Researcher: How does a binder cover a patch of tyrosines and aliphatic side chains while also suiting the acids and bases around it? That is the problem posed by this largely helical site on a DUF4911 domain-containing protein from Nitrospinaceae.

The target sequence is: MVPTDSTQWLLEVDKRDIAYIVSIFEGYDNLAVVRTIDAEQSIIELIISPDYLEDTDQLVHALSKEVYIKKIKNHPKTLN

The starting minibinder, 67 residues long, is: PELSDYIRILKNLYRAVKDNPKDKKVRRDAVRDLKKLVRAIEKAGGFQSRGLARVVEIWIRQTEALN

The two are predicted to dock like this:
């Protein structure tokens, strides 16, 4: 379920890191809803709770020091 | 230690198990190190660190289930 005031981020990541990154956000289950929306191009969707936007940004920043993550604005195969 | 330091350690342990899923020694050593990591994270405290401790605990259980 996606609240109307939630923030969506699309993250381009390395294929080898998809499962790692998803499992981290699934364990942090209060920050964001996470799903893989394009496994071939290695794109993950985060739907971020408004109260946790700063915390989620800090987590993504810390992850980006160790794995490739790039925030992207558009995805040609958005399922919704 | 910073959040990124814990993430680096966790990444390395995750990759070791993923790359060697049938190696019982790698899994056992990873569980040992993951348990040390969760204790270090819990001692450090903080909201971001407690969330990561939960992730590590889940991974410990998943890694033990491979046995």
């Amino acid at each position: 379920m996606v609240p109307t005031d939630s923030t969506q981020w699309l993250l381009e990541v390395d294929k080898r890191d998809i499962a790692y990154i998803v499992s981290i956000f699934e364990g942090y289950d209060n920050l964001a809803v996470v799903r893989t929306i394009d496994a071939e191009q290695s794109i993950i969707e985060l739907i971020i709770s408004p109260d946790y936007l700063e915390d989620t940004d800090q987590l993504v920043h810390a992850l980006s020091k160790e794995v490739y993550i790039k925030k992207i604005k558009n995805h040609p195969k958005t399922l919704n | 230690p910073e959040l990124s330091d814990y993430i680096r350690i966790l990444k390395n342990l995750y990759r070791a198990v993923k790359d060697n899923p049938k190696d019982k020694k790698v899994r056992r050593d990873a569980v040992r190190d993951l348990k040390k990591l969760v204790r270090a994270i819990e001692k450090a405290g903080g909201f971001q660190s407690r969330g990561l401790a939960r992730v590590v605990e889940i991974w410990i259980r998943q890694t033990e289930a491979l046995n």

Modeller: Every structure here is computed, and every effect on binding comes from a calculated assessment of the interface, not from a measurement. Binder helix 1 lies against target Y20 and the stretch from L59 to E66, while helix 3 covers target I24, G27 and Y28. Each variant is compared with the baseline, the best design so far.

Researcher: What does L10->F do in helix 1?

Modeller: Predicted affinity is about the same, so the baseline stays. Leucine only grazes target Y20. Phenylalanine rests against it, but binder W59 loses its contact with that ring, so one contact may simply replace another.

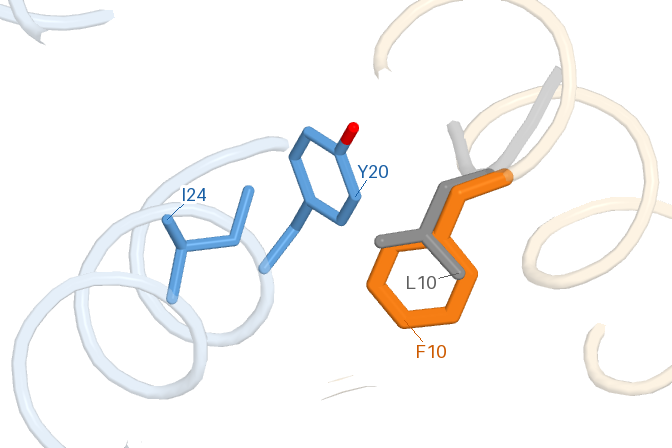
L10->F beside target Y20 and I24, with the old side chain gray, the new one orange and target residues blue. Only one of the repeated predictions is pictured each time, with dashes for its possible hydrogen bonds; the text goes by what most predictions agree on, which may be fewer bonds.

Researcher: And reversing the neighbouring charge with K11->E?

Modeller: That ranks worse and is dropped. Lysine forms a salt bridge with target E66 and a hydrogen bond to its backbone. Glutamate still touches target Y20, but loses both bonds and sits near the target acids D17 and E66, which probably repel it.

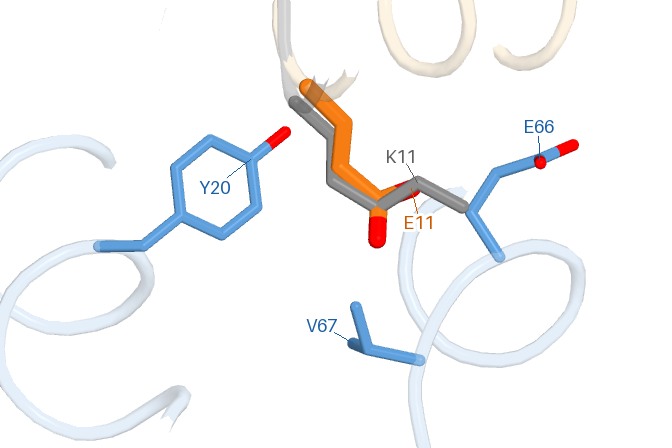
K11->E with target Y20, E66 and V67.

Researcher: How does L52->W fare in helix 3?

Modeller: Predicted affinity is far lower, so leucine stays. Leucine lies against target Y28 and hydrogen-bonds to it through the binder backbone. Tryptophan also bonds to Y28 and reaches target I24 and L59, but binder S4 loses target A62 and K65, and binder F47 loses target D55. The bulky indole may disturb how the rest of the binder sits.

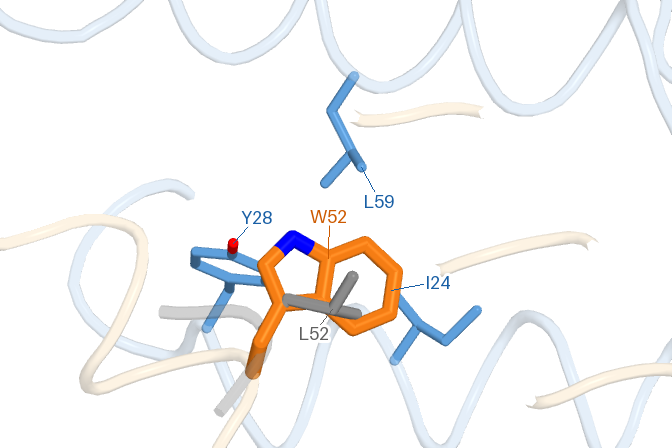
L52->W with target I24, Y28 and L59.

Researcher: What about R15->F/Q48->L, one mutation in each contacting helix?

Modeller: The pair ranks better and becomes the baseline. Position 15 trades a salt bridge with target D17 for packing against R16 and Y20. Position 48 gives up a hydrogen bond to the backbone of target D55, keeps its own backbone bond to Y28, and settles against Y28, D55 and Q58.

Elsewhere, binder D19 gains a salt bridge with target R16, binder K11 loses its bridge with target E66, and binder L52 and V55 stop packing against target Y28. Added nonpolar burial plausibly outweighs the losses, though neither mutation can be credited alone.

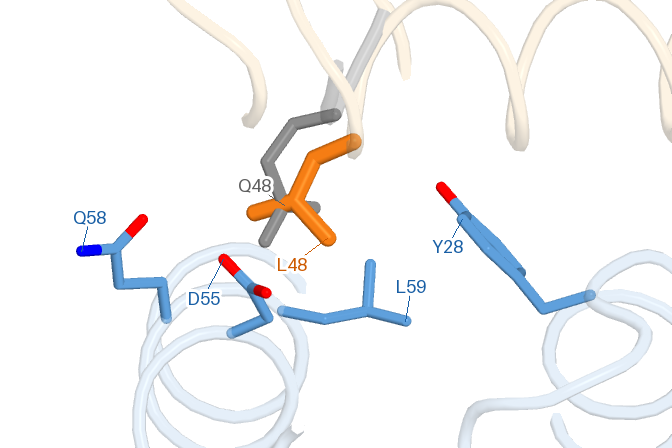
Q48->L with target Y28, D55, Q58 and L59.

Researcher: What happens with D19->T in helix 1?

Modeller: It is predicted to be harmless, but is not carried forward. Threonine loses the bridge to target R16, and binder F15 also parts from that arginine. Binder L10 and K11 gain contacts with target Y20, which may compensate.

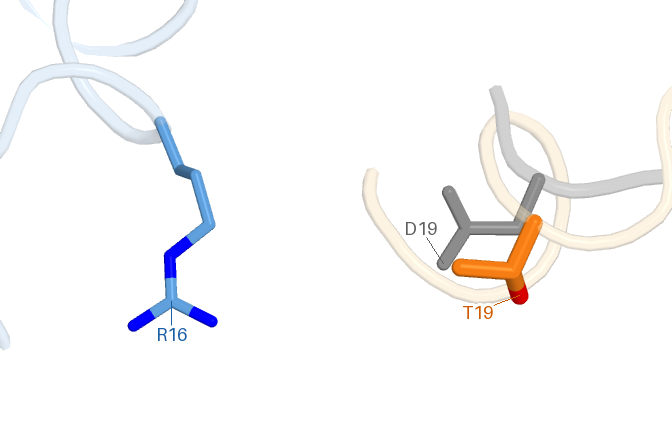
D19->T with target R16.

Researcher: And F47->E in helix 3?

Modeller: The ranking hardly moves, and phenylalanine stays. Its ring touches target Y28, L31, Y52 and D55, whereas glutamate finds no lasting partner. Binder L10 and L52 pick up packing against target Y20 and Y28 respectively, but the contacts do not fully explain why such a loss is tolerated.

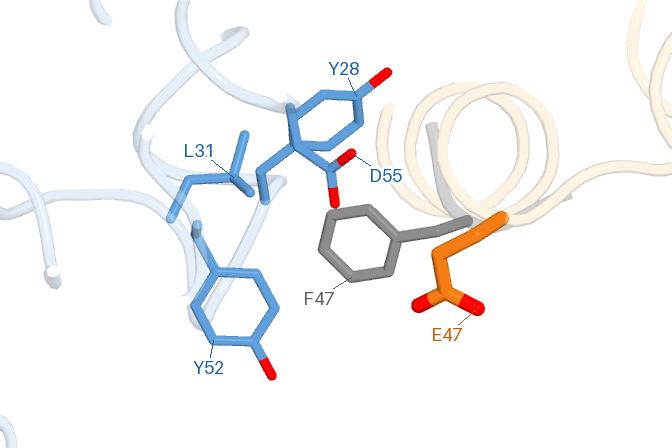
F47->E with target Y28, L31, Y52 and D55.

Researcher: What does L10->F do on the current baseline?

Modeller: Here it is predicted to improve binding, and it is kept. Where leucine only brushes target Y20, the ring now meets both Y20 and I24. Binder Y14 gains a hydrogen bond to the backbone of target Y20 and binder V55 regains target Y28, although binder W59 and F47 lose some packing. Since the same mutation is neutral in the starting design, its predicted benefit appears to depend on R15->F/Q48->L.

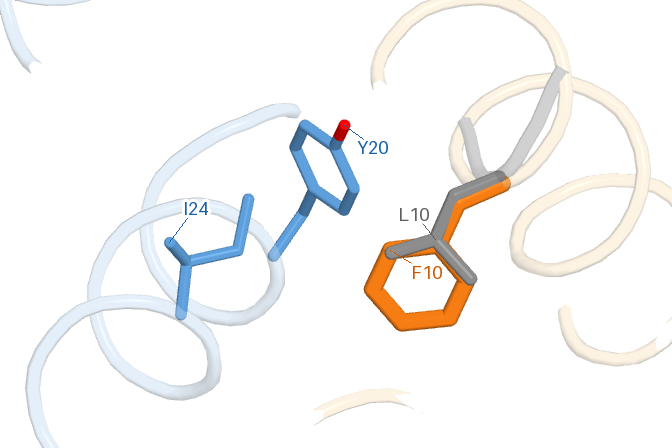
L10->F with target Y20 and I24.

Researcher: How about L52->V/V55->L in helix 3?

Modeller: Predicted affinity is lower, so neither is kept. Position 52 loses its backbone hydrogen bond to target Y28 and scarcely reaches that residue. The longer side chain at 55 keeps target I24 but exchanges G27 and Y28 for S23. Loosening around that tyrosine may be the cost, and either mutation could be responsible.

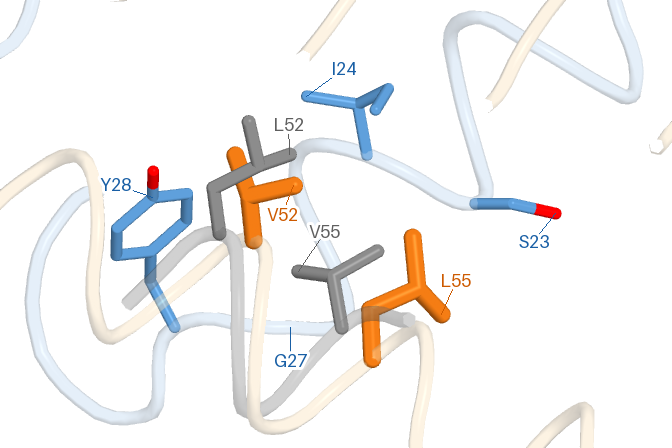
L52->V/V55->L with target S23, I24, G27 and Y28.

Researcher: And I7->L/R54->K, in helices 1 and 3?

Modeller: This variant ranks level with the baseline, which stands. Leucine preserves the backbone bond to target Y20 and the contacts with A62 and L63, but loses E66. Lysine forms a salt bridge with target D29, which arginine only skims. These conservative changes may each matter little, or may cancel.

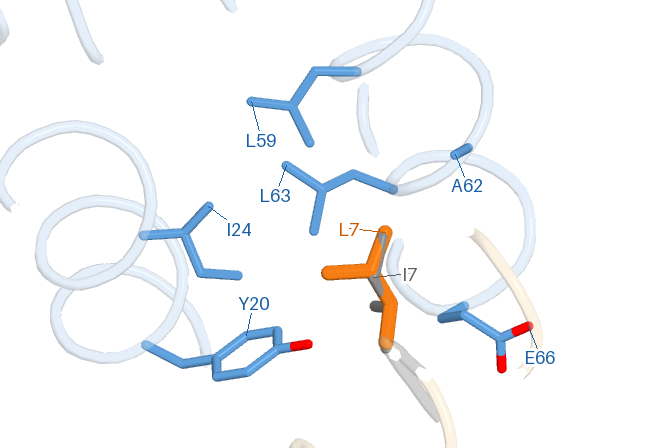
I7->L with target Y20, I24, L59, A62, L63 and E66.

Researcher: What comes of lengthening an acid with D19->E?

Modeller: Predicted affinity is essentially unchanged, and aspartate stays. Glutamate keeps the charge but not the salt bridge to target R16. Together with the threonine variant, this suggests that the bridge contributes little.

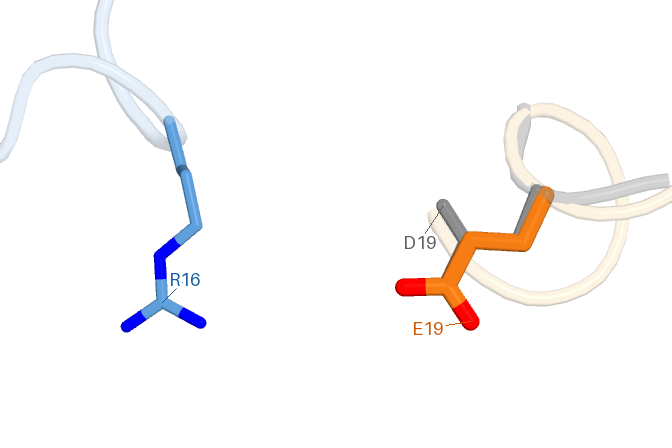
D19->E with target R16.

Researcher: What about V55->A in helix 3?

Modeller: It is predicted to be helpful and joins the baseline. Valine touches target I24, G27 and Y28, and alanine only I24. However, binder F47, L52 and R54 now meet target Y28, I24 and G27 respectively, while binder E2 loses its salt bridge with target K65. A small, helix-friendly side chain probably lets helix 3 sit closer, which would also fit the poorer ranking of the pair with leucine here.

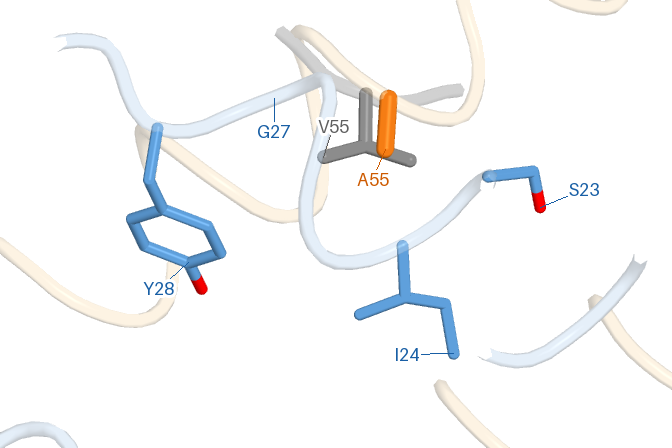
V55->A with target S23, I24, G27 and Y28.

Researcher: How does E2->D/I7->Y compare?

Modeller: It ranks about the same and is not adopted. Position 2, in the binder's opening loop, goes from a marginal contact with target K65 to nothing steady. Tyrosine at 7 keeps the backbone bond to target Y20, adds I24 and L59, and loses E66. There seems to be room for a ring, without an evident reward.

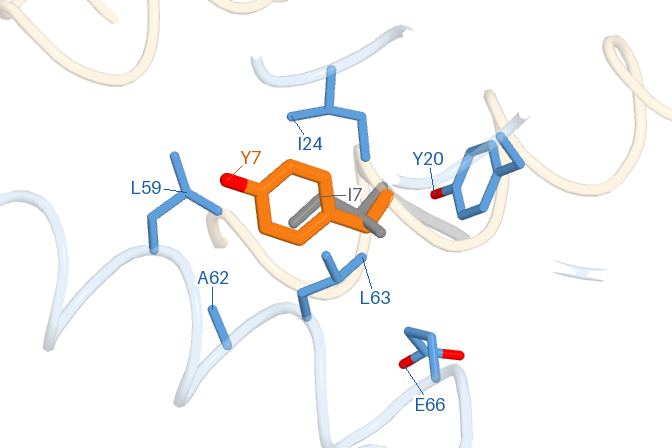
I7->Y with target Y20, I24, L59, A62, L63 and E66.

Researcher: And I7->M alone?

Modeller: That is predicted to be harmless, leaving the baseline as it is. Methionine exchanges target E66 for L59 while holding A62, L63 and the bond to Y20, and helix 3 sheds some contacts. Position 7 apparently accepts several large hydrophobic shapes.

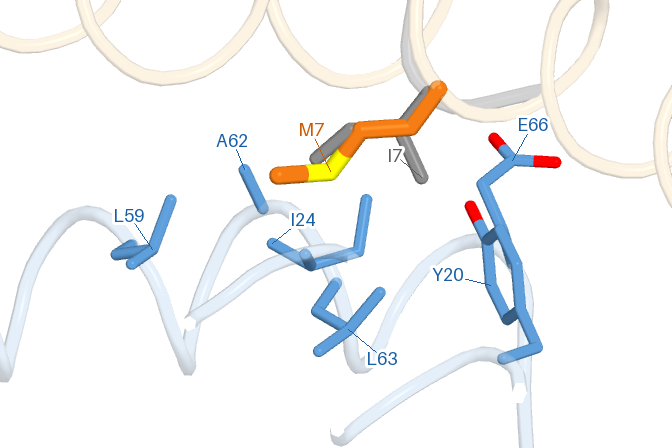
I7->M with target Y20, I24, L59, A62, L63 and E66.

Researcher: What does R8->A do in helix 1?

Modeller: Predicted affinity holds steady, and arginine is retained. Alanine still touches target E66 but cannot form the salt bridge, while binder K11 gains contact with target V67. This bridge looks dispensable, perhaps because water competes well for surface charges.

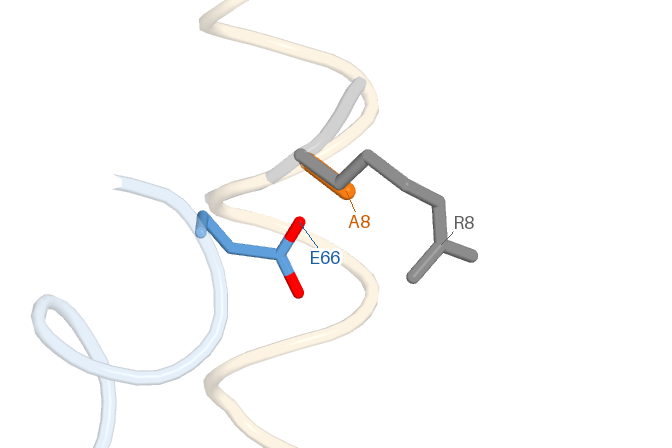
R8->A with target E66.

Researcher: What about I7->T/G51->Q, in helices 1 and 3?

Modeller: Together they are predicted to impair binding, and both are dropped. Threonine keeps target Y20 and L63 and hydrogen-bonds to E66, but loses A62. Glutamine lies against target Y28 and bonds to N30, where glycine hardly makes contact, yet binder F47 loses target Y28 and binder L52 loses target I24. A small polar residue at 7 or crowding at 51 could be to blame.

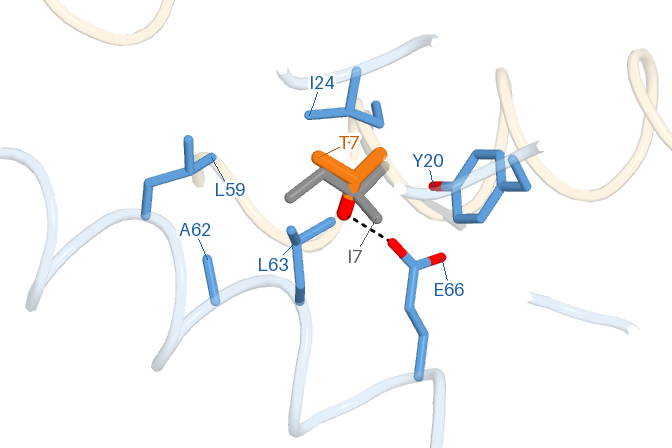
I7->T with target Y20, I24, L59, A62, L63 and E66.

Researcher: And E2->G/Q62->R?

Modeller: The ranking is much the same, so neither is taken up. Glycine removes only a glancing contact with target K65. In helix 3, arginine replaces an unengaged glutamine and pairs with target E26, but binder R54 loses its salt bridge with target D29, possibly an even trade.

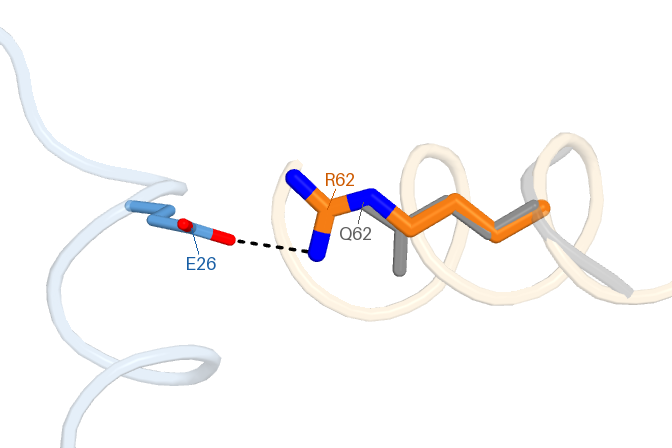
Q62->R with target E26.

Researcher: How does R8->Y/Y14->L fare in helix 1?

Modeller: It ranks worse and is set aside. Tyrosine at 8 touches target E66 without the salt bridge, and leucine at 14 largely loses the old ring's contact with target Y20. Because alanine at 8 is tolerated, the lost ring at 14 is the likelier cause, though a penalty from tyrosine at 8 cannot be excluded.

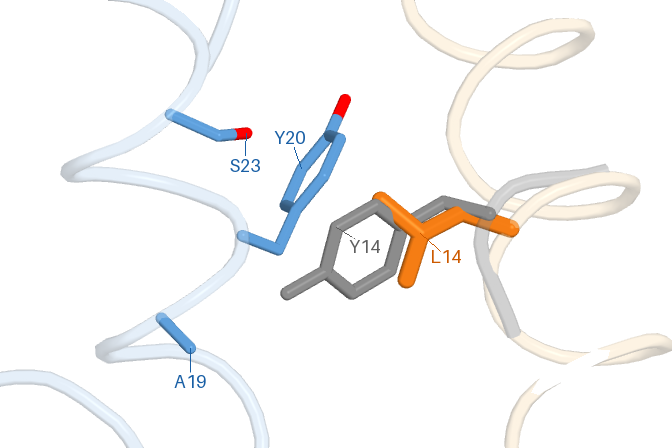
Y14->L with target A19, Y20 and S23.

Researcher: Which design is best overall?

Modeller: The one carrying L10->F/R15->F/Q48->L/V55->A. It ranks far better than the start, and its interface is predicted with confidence.

Its sequence is: PELSDYIRIFKNLYFAVKDNPKDKKVRRDAVRDLKKLVRAIEKAGGFLSRGLARAVEIWIRQTEALN

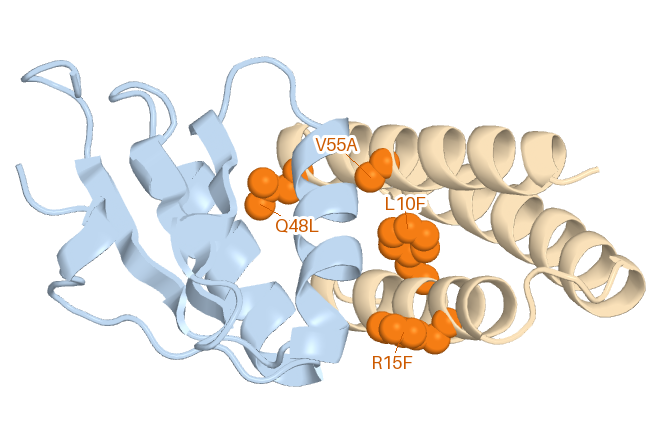
The whole final complex, with the target pale blue, the binder pale orange and side chains that differ from the start as orange spheres.

Researcher: What does this target want from a binder?

Modeller: The predictions favor nonpolar coverage of target Y20, I24 and Y28. On binder helix 1, that means aromatic rings at 10, 14 and 15 around target Y20, a sizeable hydrophobic residue at 7, and lysine rather than an acid at 11. On helix 3, they favor leucines at 48 and 52, whose backbones bond to target Y28, and a small alanine at 55. Binder F15 and L48 are supported only as a pair, and F10 helps only in their company.

They disfavor tryptophan at 52 and, less certainly because the evidence comes from paired mutations, valine at 52, more bulk at 51 or 55, threonine at 7 and loss of the ring at 14. Salt bridges from binder positions 8, 19, 54 and 62 appear to count for little, as does the ring at 47. A side chain is best judged by how it lets its neighbours sit as well as by what it touches.